Side-chain substitutions in a minibinder against PTS sugar transporter subunit IIA

The target is PTS sugar transporter subunit IIA from Pseudomonadota.

Target sequence: MNLDTLISSNAVICNNDIKSKKRALELLAEQLANEANQSTDNPSEEPIDALEIFQLLTEREKLGSTSMGHGVALPHTRTSLTEQAIGAFLKLDNGIDFDSPDDQKTDLIFALMVPEHFTDEHLQILAYLASLFNNANFCKEIRSSNDTDEIYKHLINWQITSQAS

Starting binder sequence: HLTVNDILGVESPKMWLYVNYFNDLVAEMVDKMKKKVPEKSKDELLKELLKIMKKNKKEMKKLAKEGDLEKQEKYMKKLYKEFKKKVQ

This is the structural model for those sequences.
Amino acid sequence: MNLDTLISSNAVICNNDIKSKKRALELLAEQLANEANQSTDNPSEEPIDALEIFQLLTEREKLGSTSMGHGVALPHTRTSLTEQAIGAFLKLDNGIDFDSPDDQKTDLIFALMVPEHFTDEHLQILAYLASLFNNANFCKEIRSSNDTDEIYKHLINWQITSQAS
Amino acid sequence: HLTVNDILGVESPKMWLYVNYFNDLVAEMVDKMKKKVPEKSKDELLKELLKIMKKNKKEMKKLAKEGDLEKQEKYMKKLYKEFKKKVQ
């Protein structure tokens, strides 16, 4: 799997103003909408509404936090709003409460919106993302940069070794 | 405010994935039941399903650790029958 089909460089955000889970999901939903609206070959349909994506991410989050711990969360939704899997990434200078299992603040958030008909594909994407963000060196390199282009290149060029767990 | 994550716990990144799959199945079951019992809110339906899951947490936790999607789905279909009886 390669993340370059999932996320564009414009969908990588560094932010130092966000203080809450709600605000983080709002910003990520805006970015997911922007990416979805740019990726369609036929824009004659109404634009995908960021508010709808935010509501879907929030509804999923209510079932149980998508934080995997260690400062990482993977908010996601499966929806008919898109025909493609679309990602957005947010790095926060200061971590926020994301109801994490280890009670650590969350500073690395990868949001994922996938087509409603995805089943195995959805799980495969989440498994890949979880394996990336479980790698301490991967997260360390992202945390050491405030340049979105550097972070994007790190996201798409990282190779998971058999020693990652 | 009880969640699937509170019931099962997340002990590893691999377990996170299969606990997350249970979350996705819960979402589907609540949506399906909302169509059958429109007079109840999604929050009420979710609370009833979570009570059933809490009574069954030992087996659900075992399934999340095993990481077998078919077994997870099959078990949730079994719990859906109990859920249906409780809310209808």

Every structure and every effect on binding described here is computed by a predictive model rather than measured.

1. Mutant W16N+L17V+N23I has decreased predicted affinity relative to the starting design, the first parent sequence. All three swaps lie in binder helix 2. W16 rests against target T66, M68, L74 and A130 and hydrogen bonds to the target backbone at S67, whereas N16 holds no lasting contact. V17 keeps target L126 and A127 but loses L123, and I23 meets target R60 and L63 as N23 does. The binder also shifts, and its N5 loses a hydrogen bond. Removal of the large indole ring is a plausible cause, although no swap is isolated.

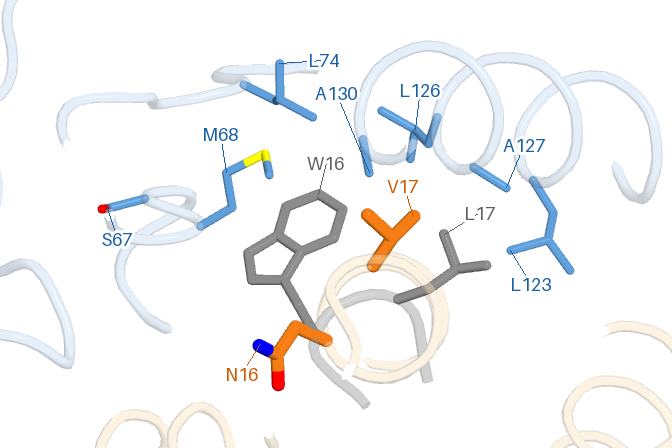
W16N and L17V near target M68, L74, L123 and L126, with old side chains in gray, new ones in orange and target residues in blue. Only one of the repeated predictions is pictured each time, with dashes for its possible hydrogen bonds; only those that persist from model to model count as bonds in the text.

2. The model suggests that W16L+Y18G leaves affinity for the target lower than before. L16 reaches target S67 and M68 but gives up T66, L74, A130 and the backbone hydrogen bond, while binder N20 loses its hydrogen bond to target H76. Position 18, also in helix 2, has no stable contact with either side chain. Leucine is hydrophobic, but it probably lacks the reach that the tryptophan site calls for, and its side chain cannot donate a hydrogen bond.

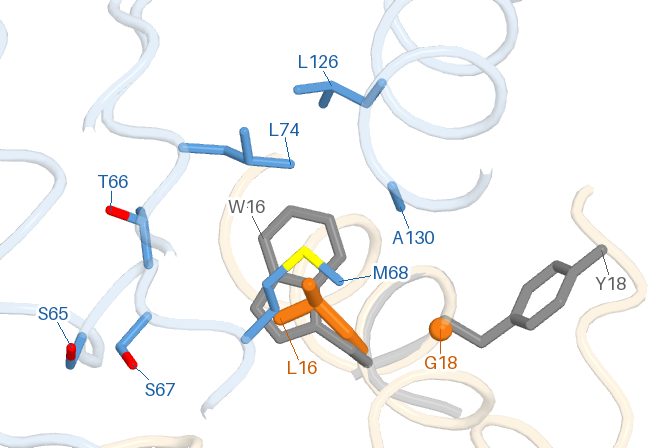
W16L and Y18G, with target T66, S67, M68, L74 and A130.

3. In the N5H+L17A+D24R mutant, the bond with the target is predicted to be weaker than in the parent sequence. N5, in binder helix 1, lies against target G64 and hydrogen bonds to the S65 backbone, whereas H5 only grazes target P101. The shorter A17 retains target L126 and A127 but not L123. In helix 2, D24 forms a salt bridge with target R60, while R24 puts a positive charge beside target R78. Lost hydrogen bonding, reduced packing and charge repulsion could each contribute.

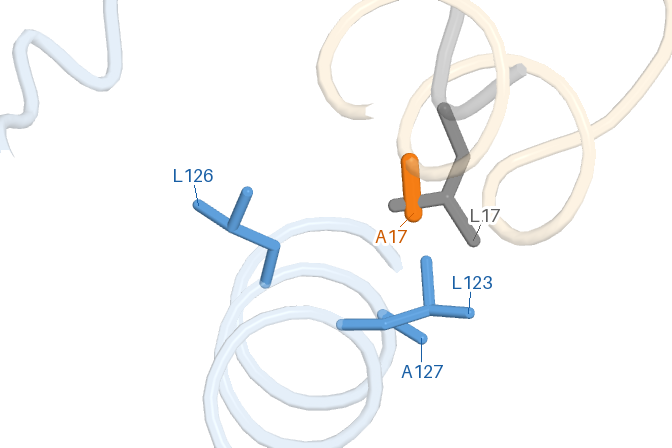
L17A beside target L123, L126 and A127.

4. All told, the V4I+W16L mutant is expected to bind the target more weakly. In helix 1, V4 only brushes target L63, and I4 gains a hydrogen bond to it between the two backbones. L16, however, keeps only target M68 among the tryptophan's partners. The bond from binder N20 to target H76 disappears again, as in mutant 2, which suggests that W16 also helps to seat the next turn of its helix.

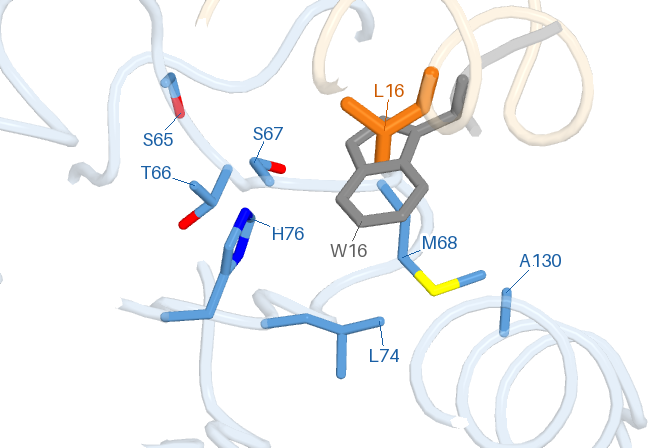
W16L among target T66, S67, M68, L74, H76 and A130.

5. Mutant Y18G+V19I has greatly increased predicted affinity relative to the parent sequence. Neither helix 2 position makes a lasting contact with the target before or after, and the salt bridge from binder D24 to target R60 is lost, so the contacts do not explain the gain. An effect on how the helix sits within the binder is conceivable, but neither swap can be credited alone. Both are carried forward in the new parent sequence.

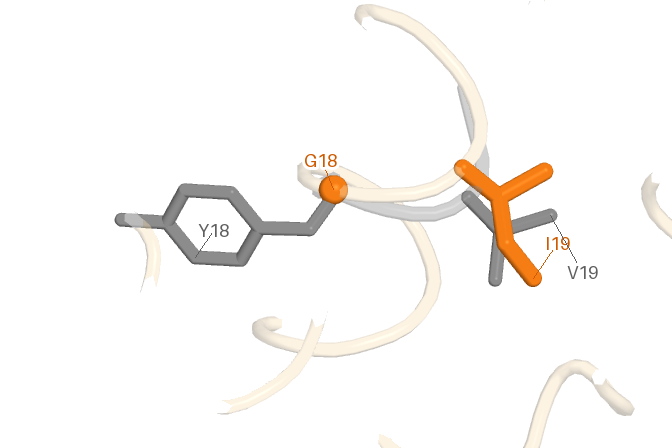
Y18G and V19I on the binder, with no target residue near enough to be drawn.

6. The model suggests that P13Q+N20L leaves affinity far lower than before. Q13, early in helix 2, touches target N134 as P13 does. The clearer change is at binder N20, whose hydrogen bonds to target R60 and H76 give way to a nonpolar contact between L20 and target L126. Binder W16 also loses its hydrogen bond to the target T66 backbone. Binder D24 now engages both R60 and H76 of the target, apparently without compensating, so these polar partners seem better served by an amide at position 20.

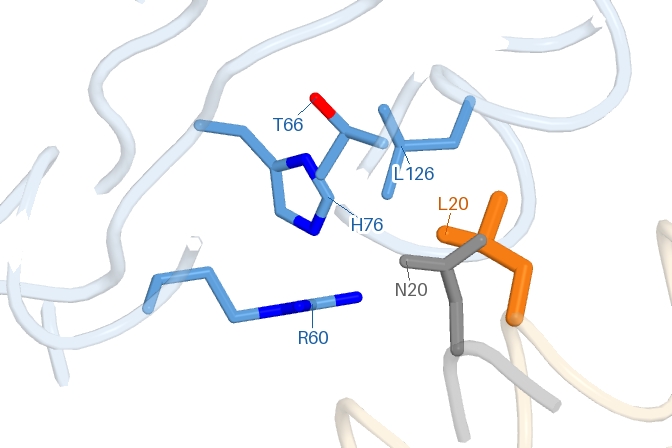
N20L with target R60, T66, H76 and L126.

7. In the P13H+Y21W+N23I mutant, the modelled bond with the target is much weaker than in the parent sequence. Position 13 moves from target N134 to M68, while W21 keeps the tyrosine's contact with target L123 and I23 stays against target R60 and L63. The binder as a whole shifts, so that its T3 leaves target L63 and G64 and its N5 leaves G64. Mutant 1 also contains N23I and also shifts, but the accompanying swaps prevent a firm attribution.

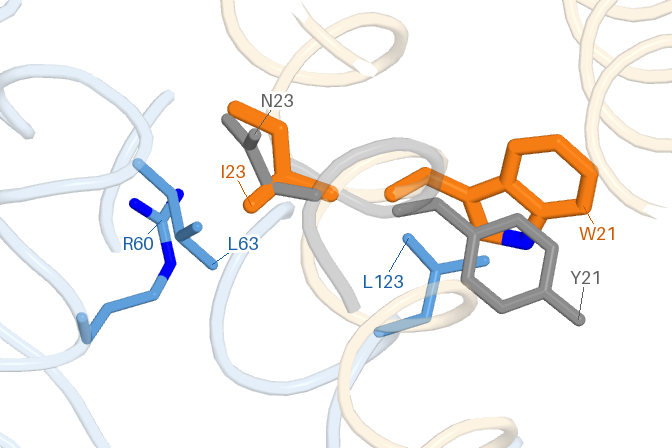
N23I and Y21W with target R60, L63 and L123.

8. All told, the Y21G+D24S+D31E mutant is predicted to bind the target more strongly. All three sites are in helix 2. Y21 lies against target L123, which G21 hardly reaches. D24 skims target R78, H122 and L123, S24 skims only R78 and H122, and position 31 has no persistent contact in either form. No new contact accounts for the gain, though small side chains at 21 and 24 may let the helix settle more comfortably against the target. All three swaps join the parent sequence.

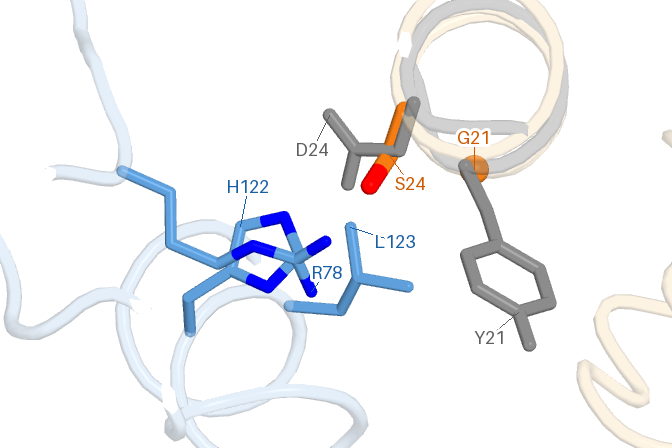
D24S and Y21G near target R78, H122 and L123.

9. Mutant T3W+W16S+E28Q has sharply decreased predicted affinity relative to the parent sequence. The model cannot place this binder reliably, so only the old contacts can be read. Loop residue T3 rests on target L63 and G64, and E28 in helix 2 forms a salt bridge with target R78. W16 hydrogen bonds to the target backbone at T66 and S67 and covers M68, L74, L126 and A130. Serine cannot fill that space, glutamine lacks the charge, and tryptophan may crowd position 3, so any of these swaps could matter.

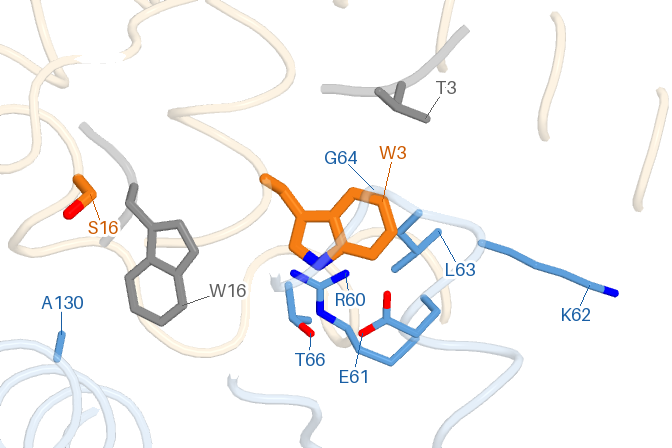
W16S and T3W laid onto the pose of the parent sequence, with target L63, G64, T66 and A130.

10. The model suggests that P13D+G21F+S24Y leaves affinity much lower than before. Yet each swap adds contact. D13 hydrogen bonds to target N134, which proline simply lies against, and F21 meets target L123 more fully than glycine does. Y24 replaces the faint contacts of serine with packing and hydrogen bonds to target R78 and T119. Meanwhile L69, in binder helix 4, loses target D120. The contacts explain little here, although added bulk may hold the binder away from this target helix.

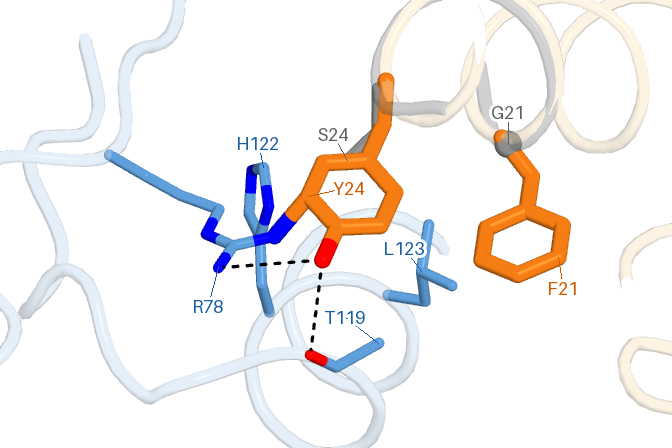
S24Y and G21F with target R78, T119, H122 and L123.

11. In the I19V+G21Y+E31D mutant, the computed bond with the target is far weaker than in the parent sequence. Each swap restores a starting residue, and positions 19 and 31 still make no regular contact. Y21 regains target L123, but binder L17 loses target L126, and binder L69 loses target D120 and L123. A ring at position 21 may thus make its own contact at the expense of others, though the two remaining reversions could also contribute.

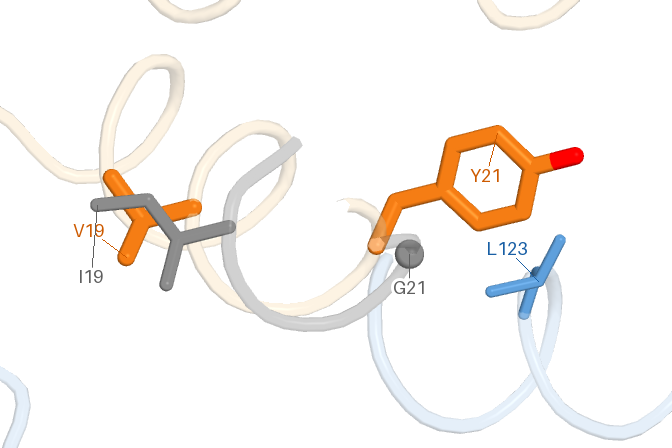
G21Y and I19V, with target L123.

12. All told, the P13D+S24Y mutant is predicted to bind the target more weakly. D13 again adds a hydrogen bond to target N134. Y24 lies against target R78 and T119, this time without hydrogen bonds, and binder L69 again loses target D120. This is mutant 10 without G21F, and its smaller decline suggests that phenylalanine at 21 is harmful in that background. The remaining penalty cannot be divided between the loss of the rigid proline and the bulk of the tyrosine.

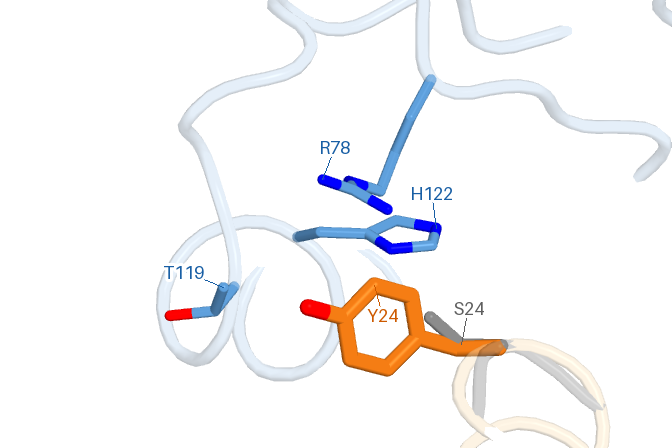
S24Y beside target R78, T119 and H122.

13. Mutant W16L+L25F has greatly decreased predicted affinity relative to the parent sequence. No dependable binding arrangement emerges, so its new contacts are unknown. L25 in helix 2 has no sustained contact with the target, whereas W16 spans the target loop at T66 to M68, the strand-adjacent L74 and the helix bearing L126 and A130. The result agrees with every earlier replacement of W16, although F25 might add strain within the binder.

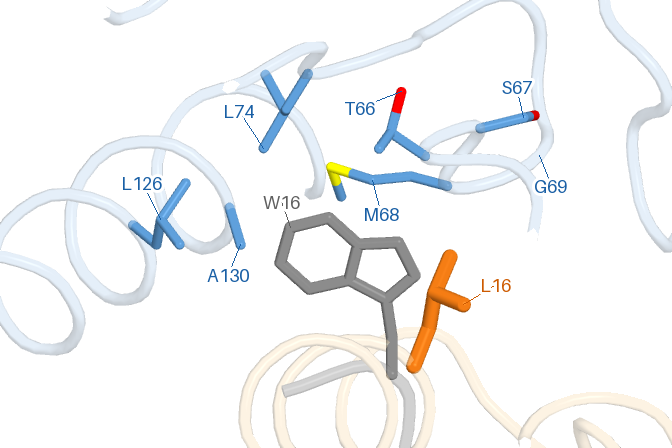
W16L with target T66, S67, M68, L74, L126 and A130.

14. The model suggests that V4Y+N23L leaves affinity far lower than before. Y4 gains a backbone hydrogen bond to target L63, which V4 scarcely reaches, and L23 meets target R60 and L63 just as N23 does. Elsewhere, binder E73 comes close to the similarly charged target D120. That repulsion may contribute, but the local contacts do not explain so large a decline. As with isoleucine, a nonpolar residue at 23 may be a poorer neighbour for target R60 than an amide.

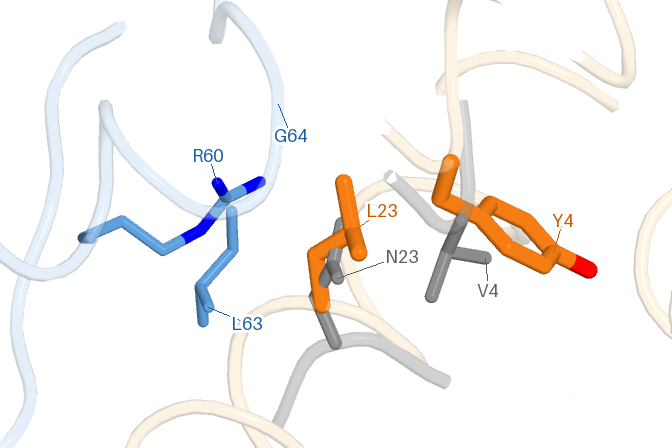
N23L and V4Y near target R60, L63 and G64.

15. In the N20S+N23W mutant, the bond with the target is expected to be much weaker than in the parent sequence. The model does not settle on a position for this binder. In the parent sequence, N20 hydrogen bonds to target R60 and H76, and N23 sits against target R60 and L63. Serine is polar but may be too short to bridge the first pair, while tryptophan may be too large to fit beside the second.

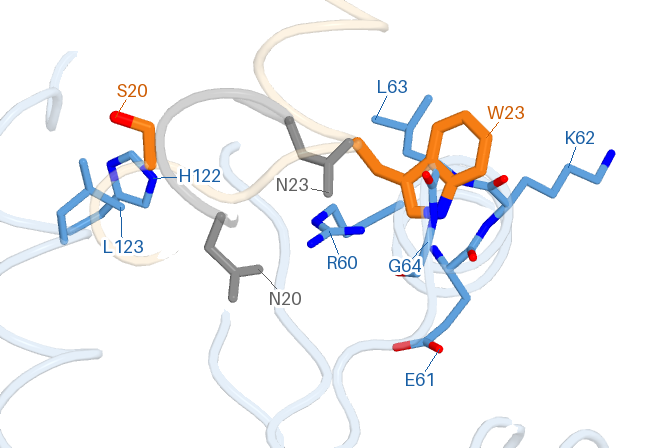
N20S and N23W laid onto the pose of the parent sequence, with target R60, L63, H122 and L123.

16. All told, the P13D+G21F mutant is predicted to bind the target far more weakly. D13 exchanges the proline's packing for a hydrogen bond to target N134, and F21 rests on target L123, which glycine only grazes. Binder V4 gains a backbone hydrogen bond to target L63, while binder W16 loses its bond to the target T66 backbone. A large decline like that of mutant 10 therefore does not require S24Y, which again points towards the ring at 21, although P13D is present in both.

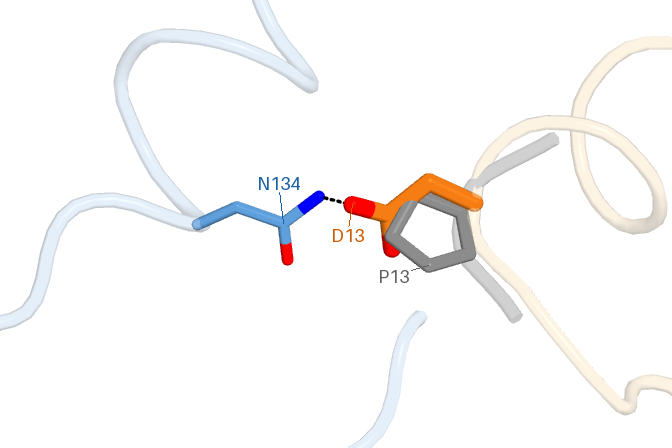
P13D beside target N134.

17. Mutant N5K+L17F+A27V has steeply decreased predicted affinity relative to the parent sequence. Its placement is too uncertain for new contacts to be assigned. In the parent sequence, N5 touches target G64 and hydrogen bonds to the S65 backbone, L17 lies on target L126 and A127, and A27 in helix 2 just reaches target L63. Each swap enlarges a side chain near the target, so crowding is a reasonable inference, as is loss of the N5 hydrogen bond.

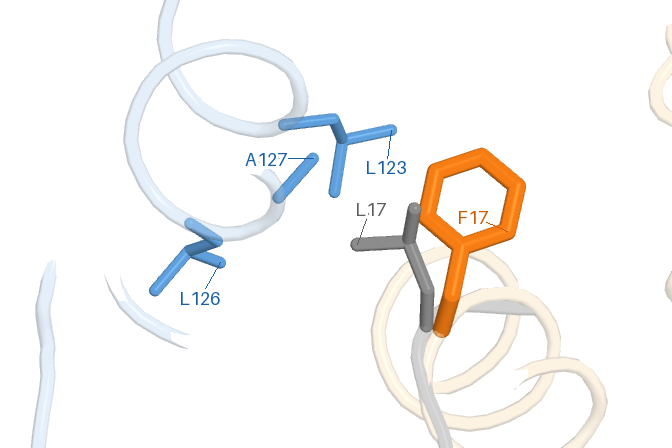
L17F laid onto the pose of the parent sequence, with target L123, L126 and A127.

The best design overall is mutant 8, which carries Y18G+V19I+Y21G+D24S+D31E relative to the start. It is predicted to bind far more strongly than the starting design, and its interface is modelled with confidence.

Final binder sequence: HLTVNDILGVESPKMWLGINGFNSLVAEMVEKMKKKVPEKSKDELLKELLKIMKKNKKEMKKLAKEGDLEKQEKYMKKLYKEFKKKVQ

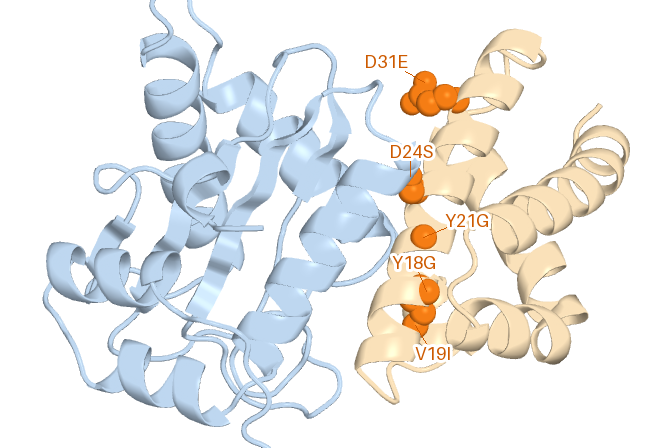
The whole final complex, with the target in pale blue, the binder in pale orange and the side chains that differ from the start as orange spheres.

Against this target, the predictions favor an interface carried mainly by binder helix 2. The best-supported preference is tryptophan at 16, which combines hydrogen bonding to the target backbone at T66 and S67 with broad nonpolar contact on M68, L74, L126 and A130. Every mutant with leucine, asparagine or serine there fares worse. Around it, the favored design has asparagine at 20 for target R60 and H76, asparagine at 23 beside target R60 and L63, leucine at 17 on target L126 and A127, proline at 13 against target N134, and glutamate at 28 opposite target R78. Binder T3 and N5 hold the target stretch from L63 to S65, while the nonpolar V10, L46 and L69 meet target P101, L63 and L123, respectively. Because the swaps come in groups and these last three positions are never varied, the individual preferences remain inferences.

The predictions also favor small residues at 21 and 24, together with G18, I19 and E31, whose role the contacts leave unexplained. They disfavor mutants with aromatic rings at 21 or 24, a positive charge next to target R78, or nonpolar replacements for the asparagines at 20 and 23. Added contact is not in itself a sign of stronger predicted binding: the favored binder keeps its tryptophan and polar anchors and presents little bulk from positions 21 and 24 towards the target helix bearing H122 and L123.